# Nanobody design against an HTH hxlR-type domain-containing protein

The site on this HTH hxlR-type domain-containing protein poses a problem of mixed chemistry. Its helices are rich in carboxylates, which are costly to strip of water unless they gain polar partners, while the adjoining strands and loops mix nonpolar side chains with charges and exposed backbone. All structures and binding effects here are computed estimates that experiments would have to confirm.

Target sequence: MEKVKTESFVLCPKFEKSFSILGKKWNGLIIDVLLERGPQRFGELKEKIPMLSDRVLVERLKELEAEGIITKAVRCGEGNRLEYFLTEKGEDLQLAMEQIQHWAEKWVKDEECS

Starting nanobody: QVQLVESGGGLVQAGGSLRLSCAASGATLSNYLFTWFRQAPGKEREFVAAVGWDDGDTTYLPSVKGRFTISRDNAKNTVYLQMSSLKPEDTAVYYCGGRDYSRYRTGKPSRYWGQGTQVTVSS

Computed backbone of the complex, before any changes:
């Protein structure tokens, strides 16, 4: 928890950067799917987040990869199958995501979700 | 809670082979993904290969595909990394990691690490 130490507040640059990533709706949902289901192909992510367009998913996967949160690897077998999975940096978001989910479970009402 | 113990590291000449083992104990391994990572001095930990415990599906860092093989033995609760055609740039501490996907949303840790085993490839 960040503490304000003086009358002149200074926003933590690392925390600001973290929210430039996590503050985007689709980034958090992609991370959530990968935390729950493990490595996913592009089509499998689309199936689990159907409201997300192909173009936006491509963009968000590139962004998450550029931030070092996910990476691509080659699945062994016939064909060139790429899967996306969390790096160690990405996996370290698990407990933070769980705390956000706990907060949401406590405070977000069912009627707000339609 | 799973405990992971790596073994099989050592000093090897370029072009040589090593087999790393990761013995898992203390838990049922369904829903686990096992991953080998490596960390060279001054670098971040790097993904090497992964195997799904349930389905046996494998994934590799492109630079090691064809040289390294990850596998698991269900009867022995052990994951292996067979490394062949080793190069000096493969020198690193190799860590076995296990991720229990059933632990997400429980508030409990789901990632488990071994202690690491040193691999040194001399030219």
């Amino acid at each position: 928890m960040e503490k304000v130490k003086t009358e002149s507040f200074v926003l933590c640059p690392k925390f600001e950067k973290s929210f430039s990533i996590l503050g985007k709706k689709w980034n958090g949902l992609i991370i959530d799917v990968l935390l729950e289901r493990g490595p996913q192909r592009f089509g499998e992510l689309k199936e689990k987040i159907p409201m997300l367009s192909d173009r936006v998913l491509v963009e968000r996967l590139k962004e998450l990869e550029a931030e070092g949160i996910i990476t691509k690897a080659v699945r062994c077998g016939e064909g060139n199958r790429l899967e996306y999975f969390l790096t160690e940096k990405g996996e370290d978001l698990q407990l933070a995501m769980e705390q956000i989910q706990h907060w949401a479970e406590k405070w977000v009402k069912d009627e707000e979700c339609s | 809670q799973v405990q992971l113990v790596e073994s099989g590291g050592g000093l090897v000449q370029a072009g040589g082979s090593l087999r790393l083992s990761c013995a898992a104990s203390g838990a049922t391994l369904s829903n686990y993904l096992f991953t080998w990572f490596r960390q060279a001095p001054g670098k971040e930990r790097e993904f090497v290969a992964a195997v799904g415990w349930d389905d046996g599906d494998t994934t590799y860092l492109p630079s090691v595909k064809g040289r390294f093989t990850i596998s698991r033995d269900n009867a022995k609760n052990t994951v292996y990394l067979q490394m062949s055609s080793l190069k000096p740039e493969d020198t690193a501490v190799y860590y076995c990691g296990g991720r229990d996907y059933s632990r997400y949303r429980t508030g409990k840790p789901s990632r488990y690490w071994g202690q690491g085993t040193q691999v040194t490839v001399s030219s």

Numbering runs sequentially along each chain, without an antibody scheme, and edits are always in the binder. The starting design, which is the current lead at the outset, meets the target's strands through CDR2 and framework residues, and its helices mainly through CDR3.

1. R99T with R105N is predicted to impair binding. In CDR3, R99 hydrogen-bonds to target Q94 and the backbone of target L35, while R105 forms salt bridges with target D32 and E36. The variant cannot be placed reliably. Losing two long cations beside acidic helices is a plausible cause, though their shares are unknown.

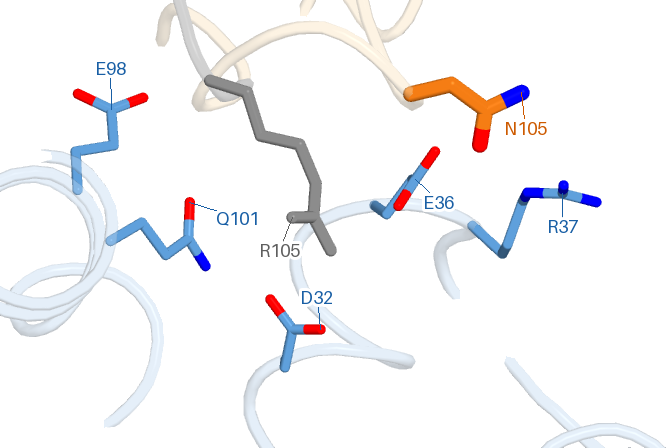
R105N, overlaid on the earlier pose near target D32, E36 and E98, with the old side chain gray, the new one orange and target residues blue. Only one of the repeated predictions is pictured each time, with dashes for its possible hydrogen bonds; the discussion ignores those that don't recur across predictions.

2. L33E with R99K is expected to give a weaker binder. The first edit puts a charge where CDR1 rests on target P39, and the second keeps the charge at 99 but offers fewer hydrogen-bond donors. No dependable pose emerges, so neither edit can be singled out.

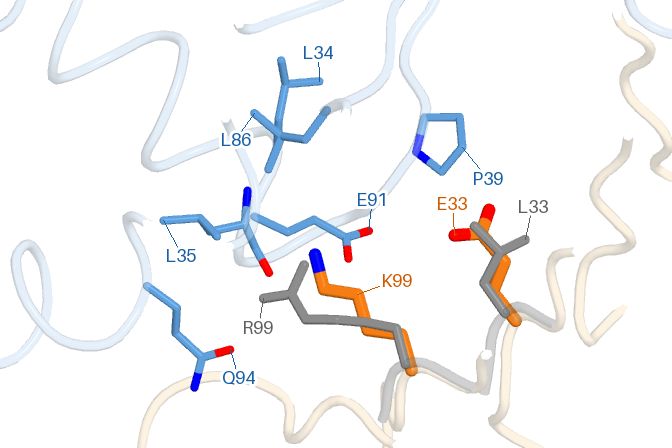
L33E and R99K, overlaid on the earlier pose near target L35, P39, E91 and Q94.

3. D57E with G107E is predicted to be deleterious. D57 in CDR2 forms a salt bridge with target R75, and G107 in CDR3 grazes target L95 and E98. The variant's placement is uncertain. A longer acid might misalign the bridge, or the new carboxylate at 107 might repel target E98.

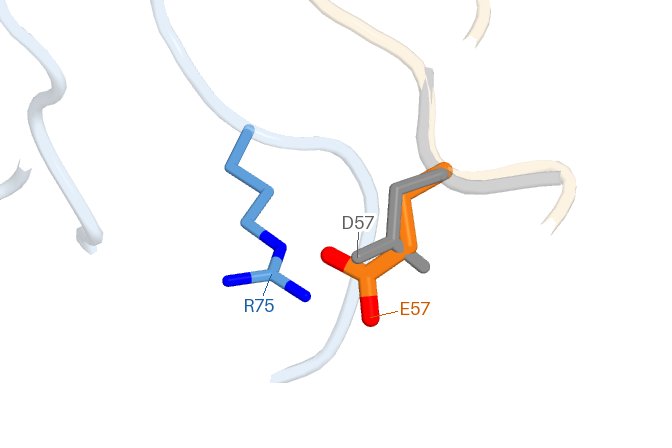
D57E, overlaid on the earlier pose beside target R75.

4. T59Y is predicted to boost binding greatly. In CDR2, threonine touches target A73 and V74, whereas tyrosine reaches target P39, R75, E83 and F85. Its broad ring probably helps by covering a patch that spans loop and strands. Binder R99 also gains contact with target E91. This variant becomes the current lead.

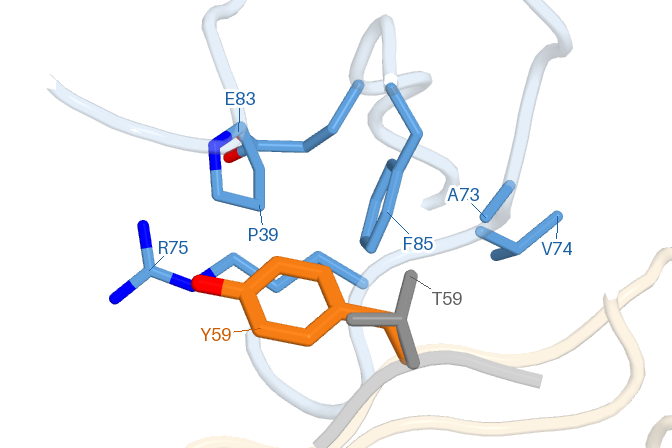
T59Y among target P39, A73, V74, R75, E83 and F85.

5. R99Y with R111I is predicted to diminish binding. Y99 keeps the hydrogen bond to the backbone of target L35 but loses target E91 and Q94. I111, also in CDR3, touches target E91 where arginine formed a salt bridge. Leaving that acid without either nearby cation is a likely cost.

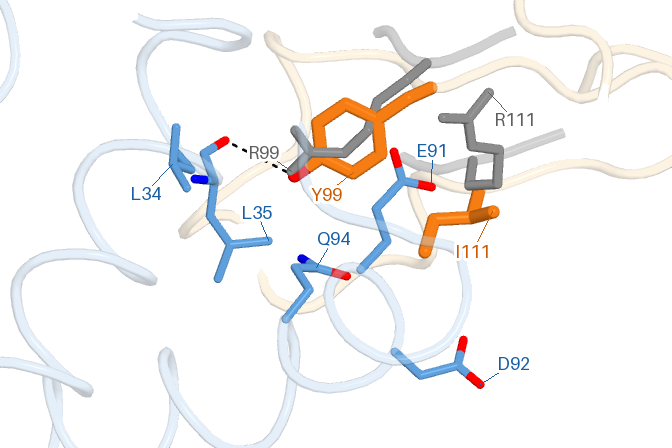
R99Y and R111I near target L35, E91, D92 and Q94.

6. With Y101W and Y104N in CDR3, the design is expected to be a weaker binder. W101 retains target R37 and G38 but loses target L35. Y104 hydrogen-bonds to target D32 and lies against L35, E36, Q94 and E98, whereas asparagine offers just a hydrogen bond to target E36. Reduced coverage of the helices may matter, though the edits are not separated.

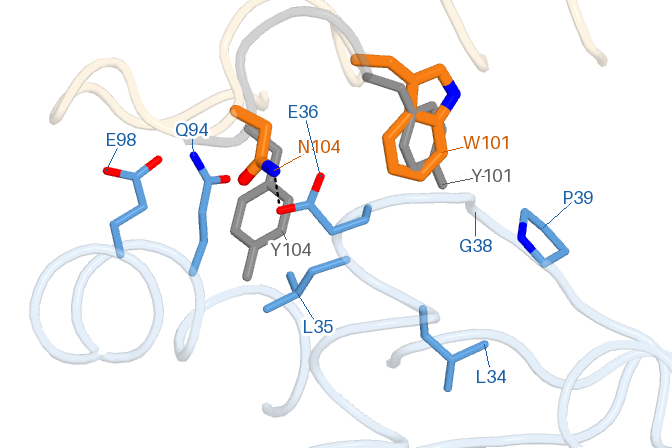
Y101W and Y104N near target L35, E36, G38, Q94 and E98.

7. T106V with G107N is predicted to impair binding severely. T106 only brushes target E98, but in the current lead the backbone of G107 hydrogen-bonds to it. The variant finds no convincing pose. Both replacements of G107 have come in unfavorable pairs, suggesting, without proving, that this CDR3 segment needs glycine's small size or flexibility.

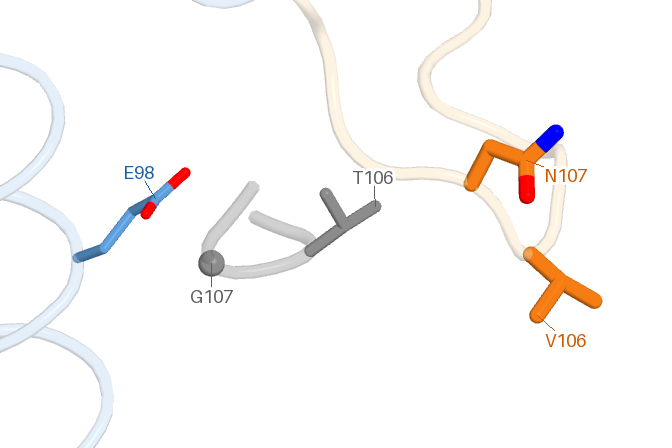
T106V and G107N, overlaid on the earlier pose near target E98.

8. Y101T with Y104E is predicted to be strongly deleterious. T101 only skims target E36 and G38, and E104 makes no lasting contact, plausibly because it brings an acid to an acidic surface. Binder R105 also loses its salt bridge with target D32, and binder R103 comes near the like charge of target R37.

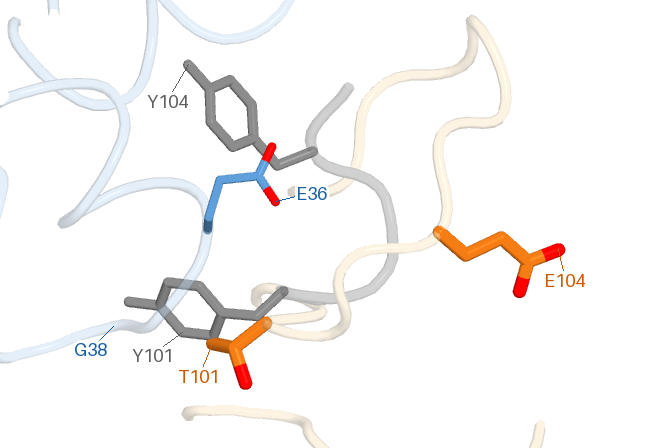
Y101T and Y104E near target E36 and G38, with the old binder overlaid on the new pose.

9. Y101S with R105S is expected to make a much weaker binder. Small serines replace the ring lying against target L35, R37 and G38, and the arginine linking target D32, E36, E98 and Q101. With no trustworthy model of the complex, lost coverage and lost charge both remain possible explanations.

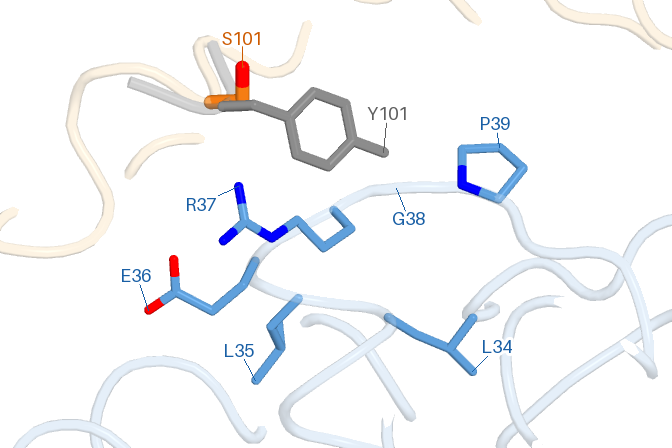
Y101S near target L35, E36, R37 and G38.

10. Y59Q is predicted to diminish binding sharply. Glutamine is long and can hydrogen-bond, but it has no flat aromatic face to lay against target P39, R75, E83 and F85, and the binder no longer settles into a credible pose. This single edit supports the inference that the ring matters.

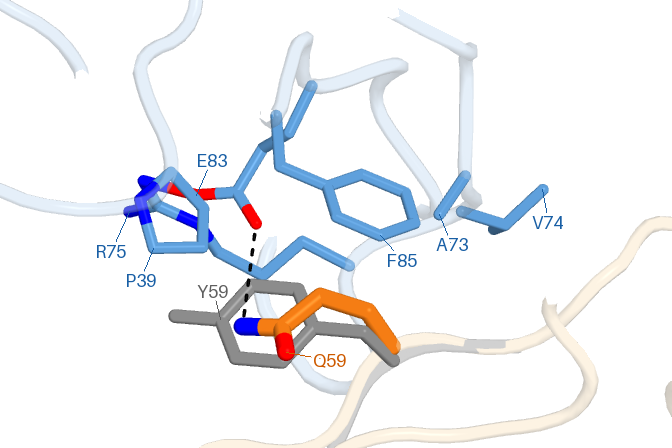
Y59Q near target P39, R75, E83 and F85.

11. Y101L is predicted to be neutral, and the current lead stays. Of tyrosine's partners, target L35, R37 and G38, leucine keeps only G38. Binder Y104 gains contact with target D32 and M97, while binder R99 loses its hydrogen bond to target Q94. Position 101 apparently does not require an aromatic ring.

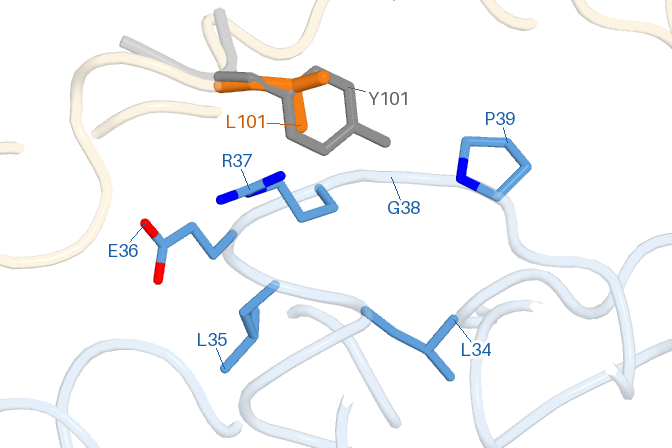
Y101L near target L35, R37 and G38.

12. Y104F is predicted to leave binding about the same and is not carried forward. Phenylalanine stays against target L35 and E36, but gives up the hydrogen bond to target D32 and the contacts with target Q94 and E98. The hydroxyl seems dispensable. The ring may matter more, given the paired edits of steps 6 and 8.

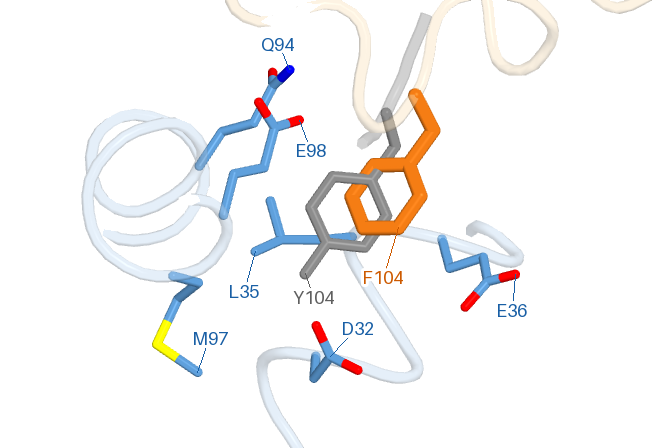
Y104F near target D32, L35, E36, Q94 and E98.

13. A50Y with Y59L is predicted to impair binding heavily. A50 in CDR2 already touches target F85, so tyrosine there may be too bulky, and leucine may fail to cover the patch held by Y59. The variant's position on the target is unresolved, leaving both explanations open.

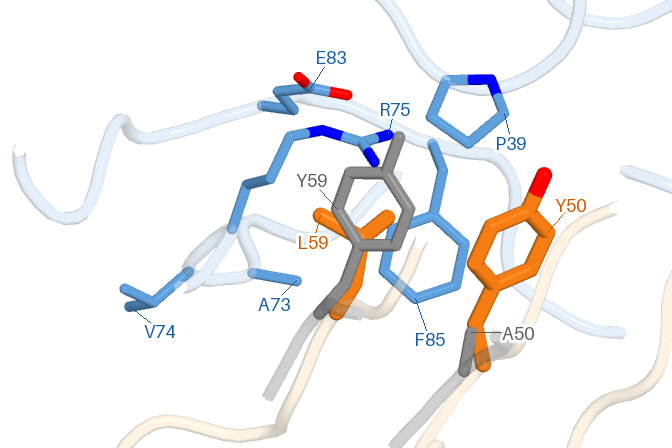
A50Y and Y59L near target P39, R75, E83 and F85.

14. Y59S with R99H is predicted to be deleterious. S59 hydrogen-bonds to target E83 and touches target F85, but loses target P39 and R75. H99 hydrogen-bonds to target E91 while giving up target L35 and Q94. The new polar contacts apparently do not repay the lost reach of the larger side chains.

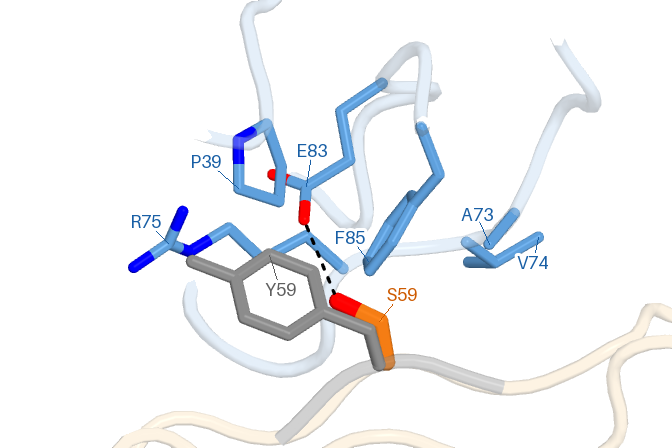
Y59S near target P39, R75, E83 and F85.

15. T58M with R99K is predicted to improve binding. M58 in CDR2 keeps the backbone-to-backbone hydrogen bond with target C76 and adds nonpolar contact with it. K99 still bonds to the backbone of target L35, and trades the hydrogen bond to target Q94 for a salt bridge with E91. Binder R111 now bridges to target D92, while binder R105 loses its bridge to target E36. Either edit could supply the gain, and R99K also appeared in the unfavorable pair of step 2. Both are carried forward in the current lead.

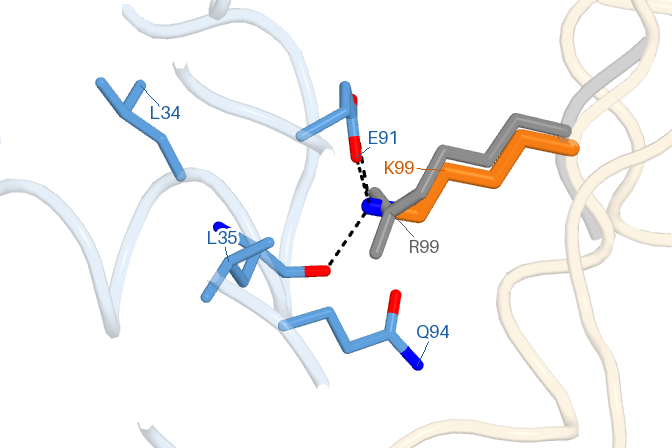
R99K near target L34, L35, E91 and Q94.

16. Y101F with R105G is expected to yield a weaker binder. F101 keeps tyrosine's contacts with target E36, R37 and G38. G105 has no stable contact in place of arginine's links to target D32, E98 and Q101, and binder Y104 loses its hold on target D32 and L35. The contacts point toward position 105 as the cause.

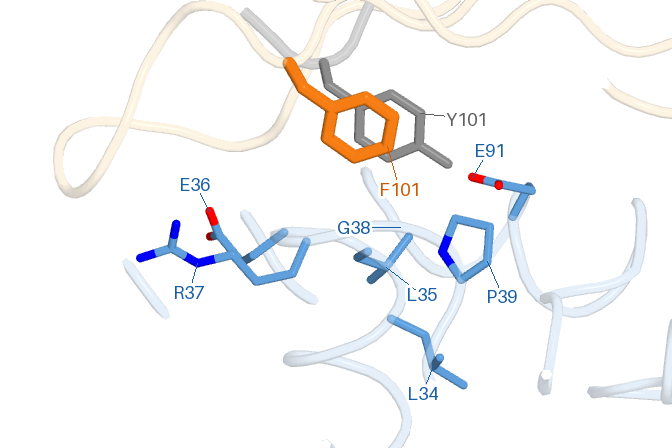
Y101F near target L35, E36, R37 and G38.

17. R105G alone is predicted to diminish binding. The salt bridge with target D32 disappears, along with the hydrogen bonds to target E98 and Q101. This isolates a contribution from R105, probably through its charge and reach, and agrees with steps 1, 9 and 16.

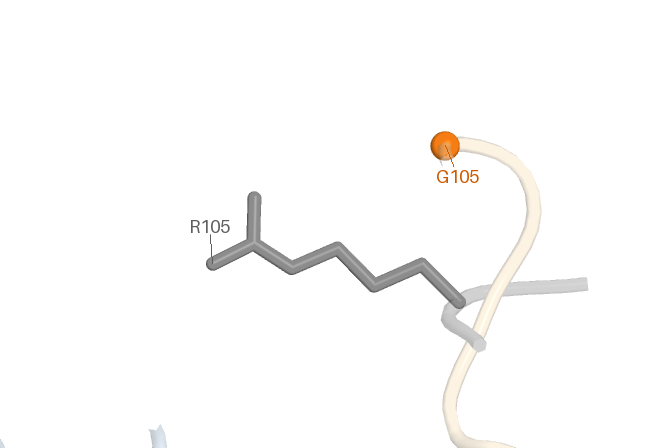
R105G, with the old binder overlaid on the new pose and no target residue close enough to draw.

18. Y101F alone is predicted to be neutral and is not adopted. Phenylalanine meets target E36, R37 and G38 just as tyrosine does, so the hydroxyl appears to add little. This supports attributing the predicted loss in step 16 to R105G.

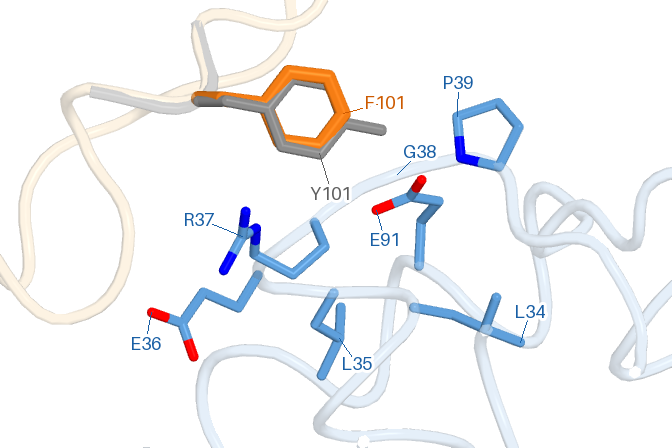
Y101F by itself, beside target E36, R37 and G38.

The best design overall comes from step 15 and carries T58M, T59Y and R99K. It is expected to be a much stronger binder than the starting nanobody, although its modelled interface is only moderately confident.

Final sequence: QVQLVESGGGLVQAGGSLRLSCAASGATLSNYLFTWFRQAPGKEREFVAAVGWDDGDMYYLPSVKGRFTISRDNAKNTVYLQMSSLKPEDTAVYYCGGKDYSRYRTGKPSRYWGQGTQVTVSS

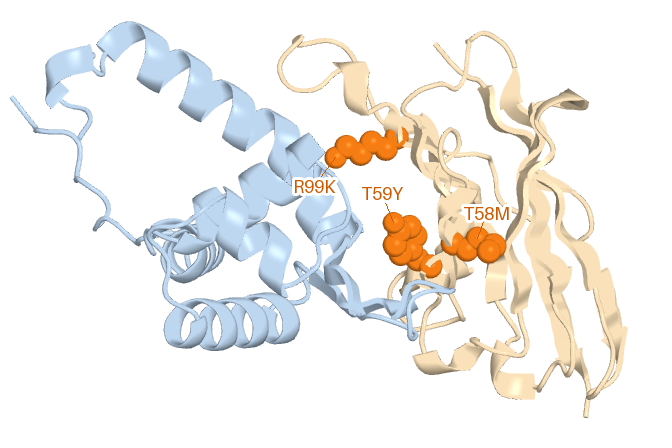
The whole final complex, with the target pale blue, the binder pale orange and the side chains that differ from the start as orange spheres.

The predictions favor a binder that lays an aromatic ring across the target's strands and loop and brings cations to its acidic helices. The clearest preferences are tyrosine at binder position 59, against target P39, R75, E83 and F85, and arginine at 105, paired with target D32. M58 and K99 are favored as a pair, meeting target C76 and E91, with R111 serving target D92. Position 104 accepts tyrosine or phenylalanine, and 101 accepts either of these or leucine. Backbone pairing with target V74 and C76 and the salt bridge from binder R45 to target E88 are present at both start and finish, though their worth is untested.

The predictions argue against giving up the ring at 59 or the arginine at 105. On the less certain evidence of paired edits, they also disfavor uncharged residues at 99 and 111, small polar residues at 101 and 104, new acids at 33, 104 and 107, and extra bulk at A50 or G107.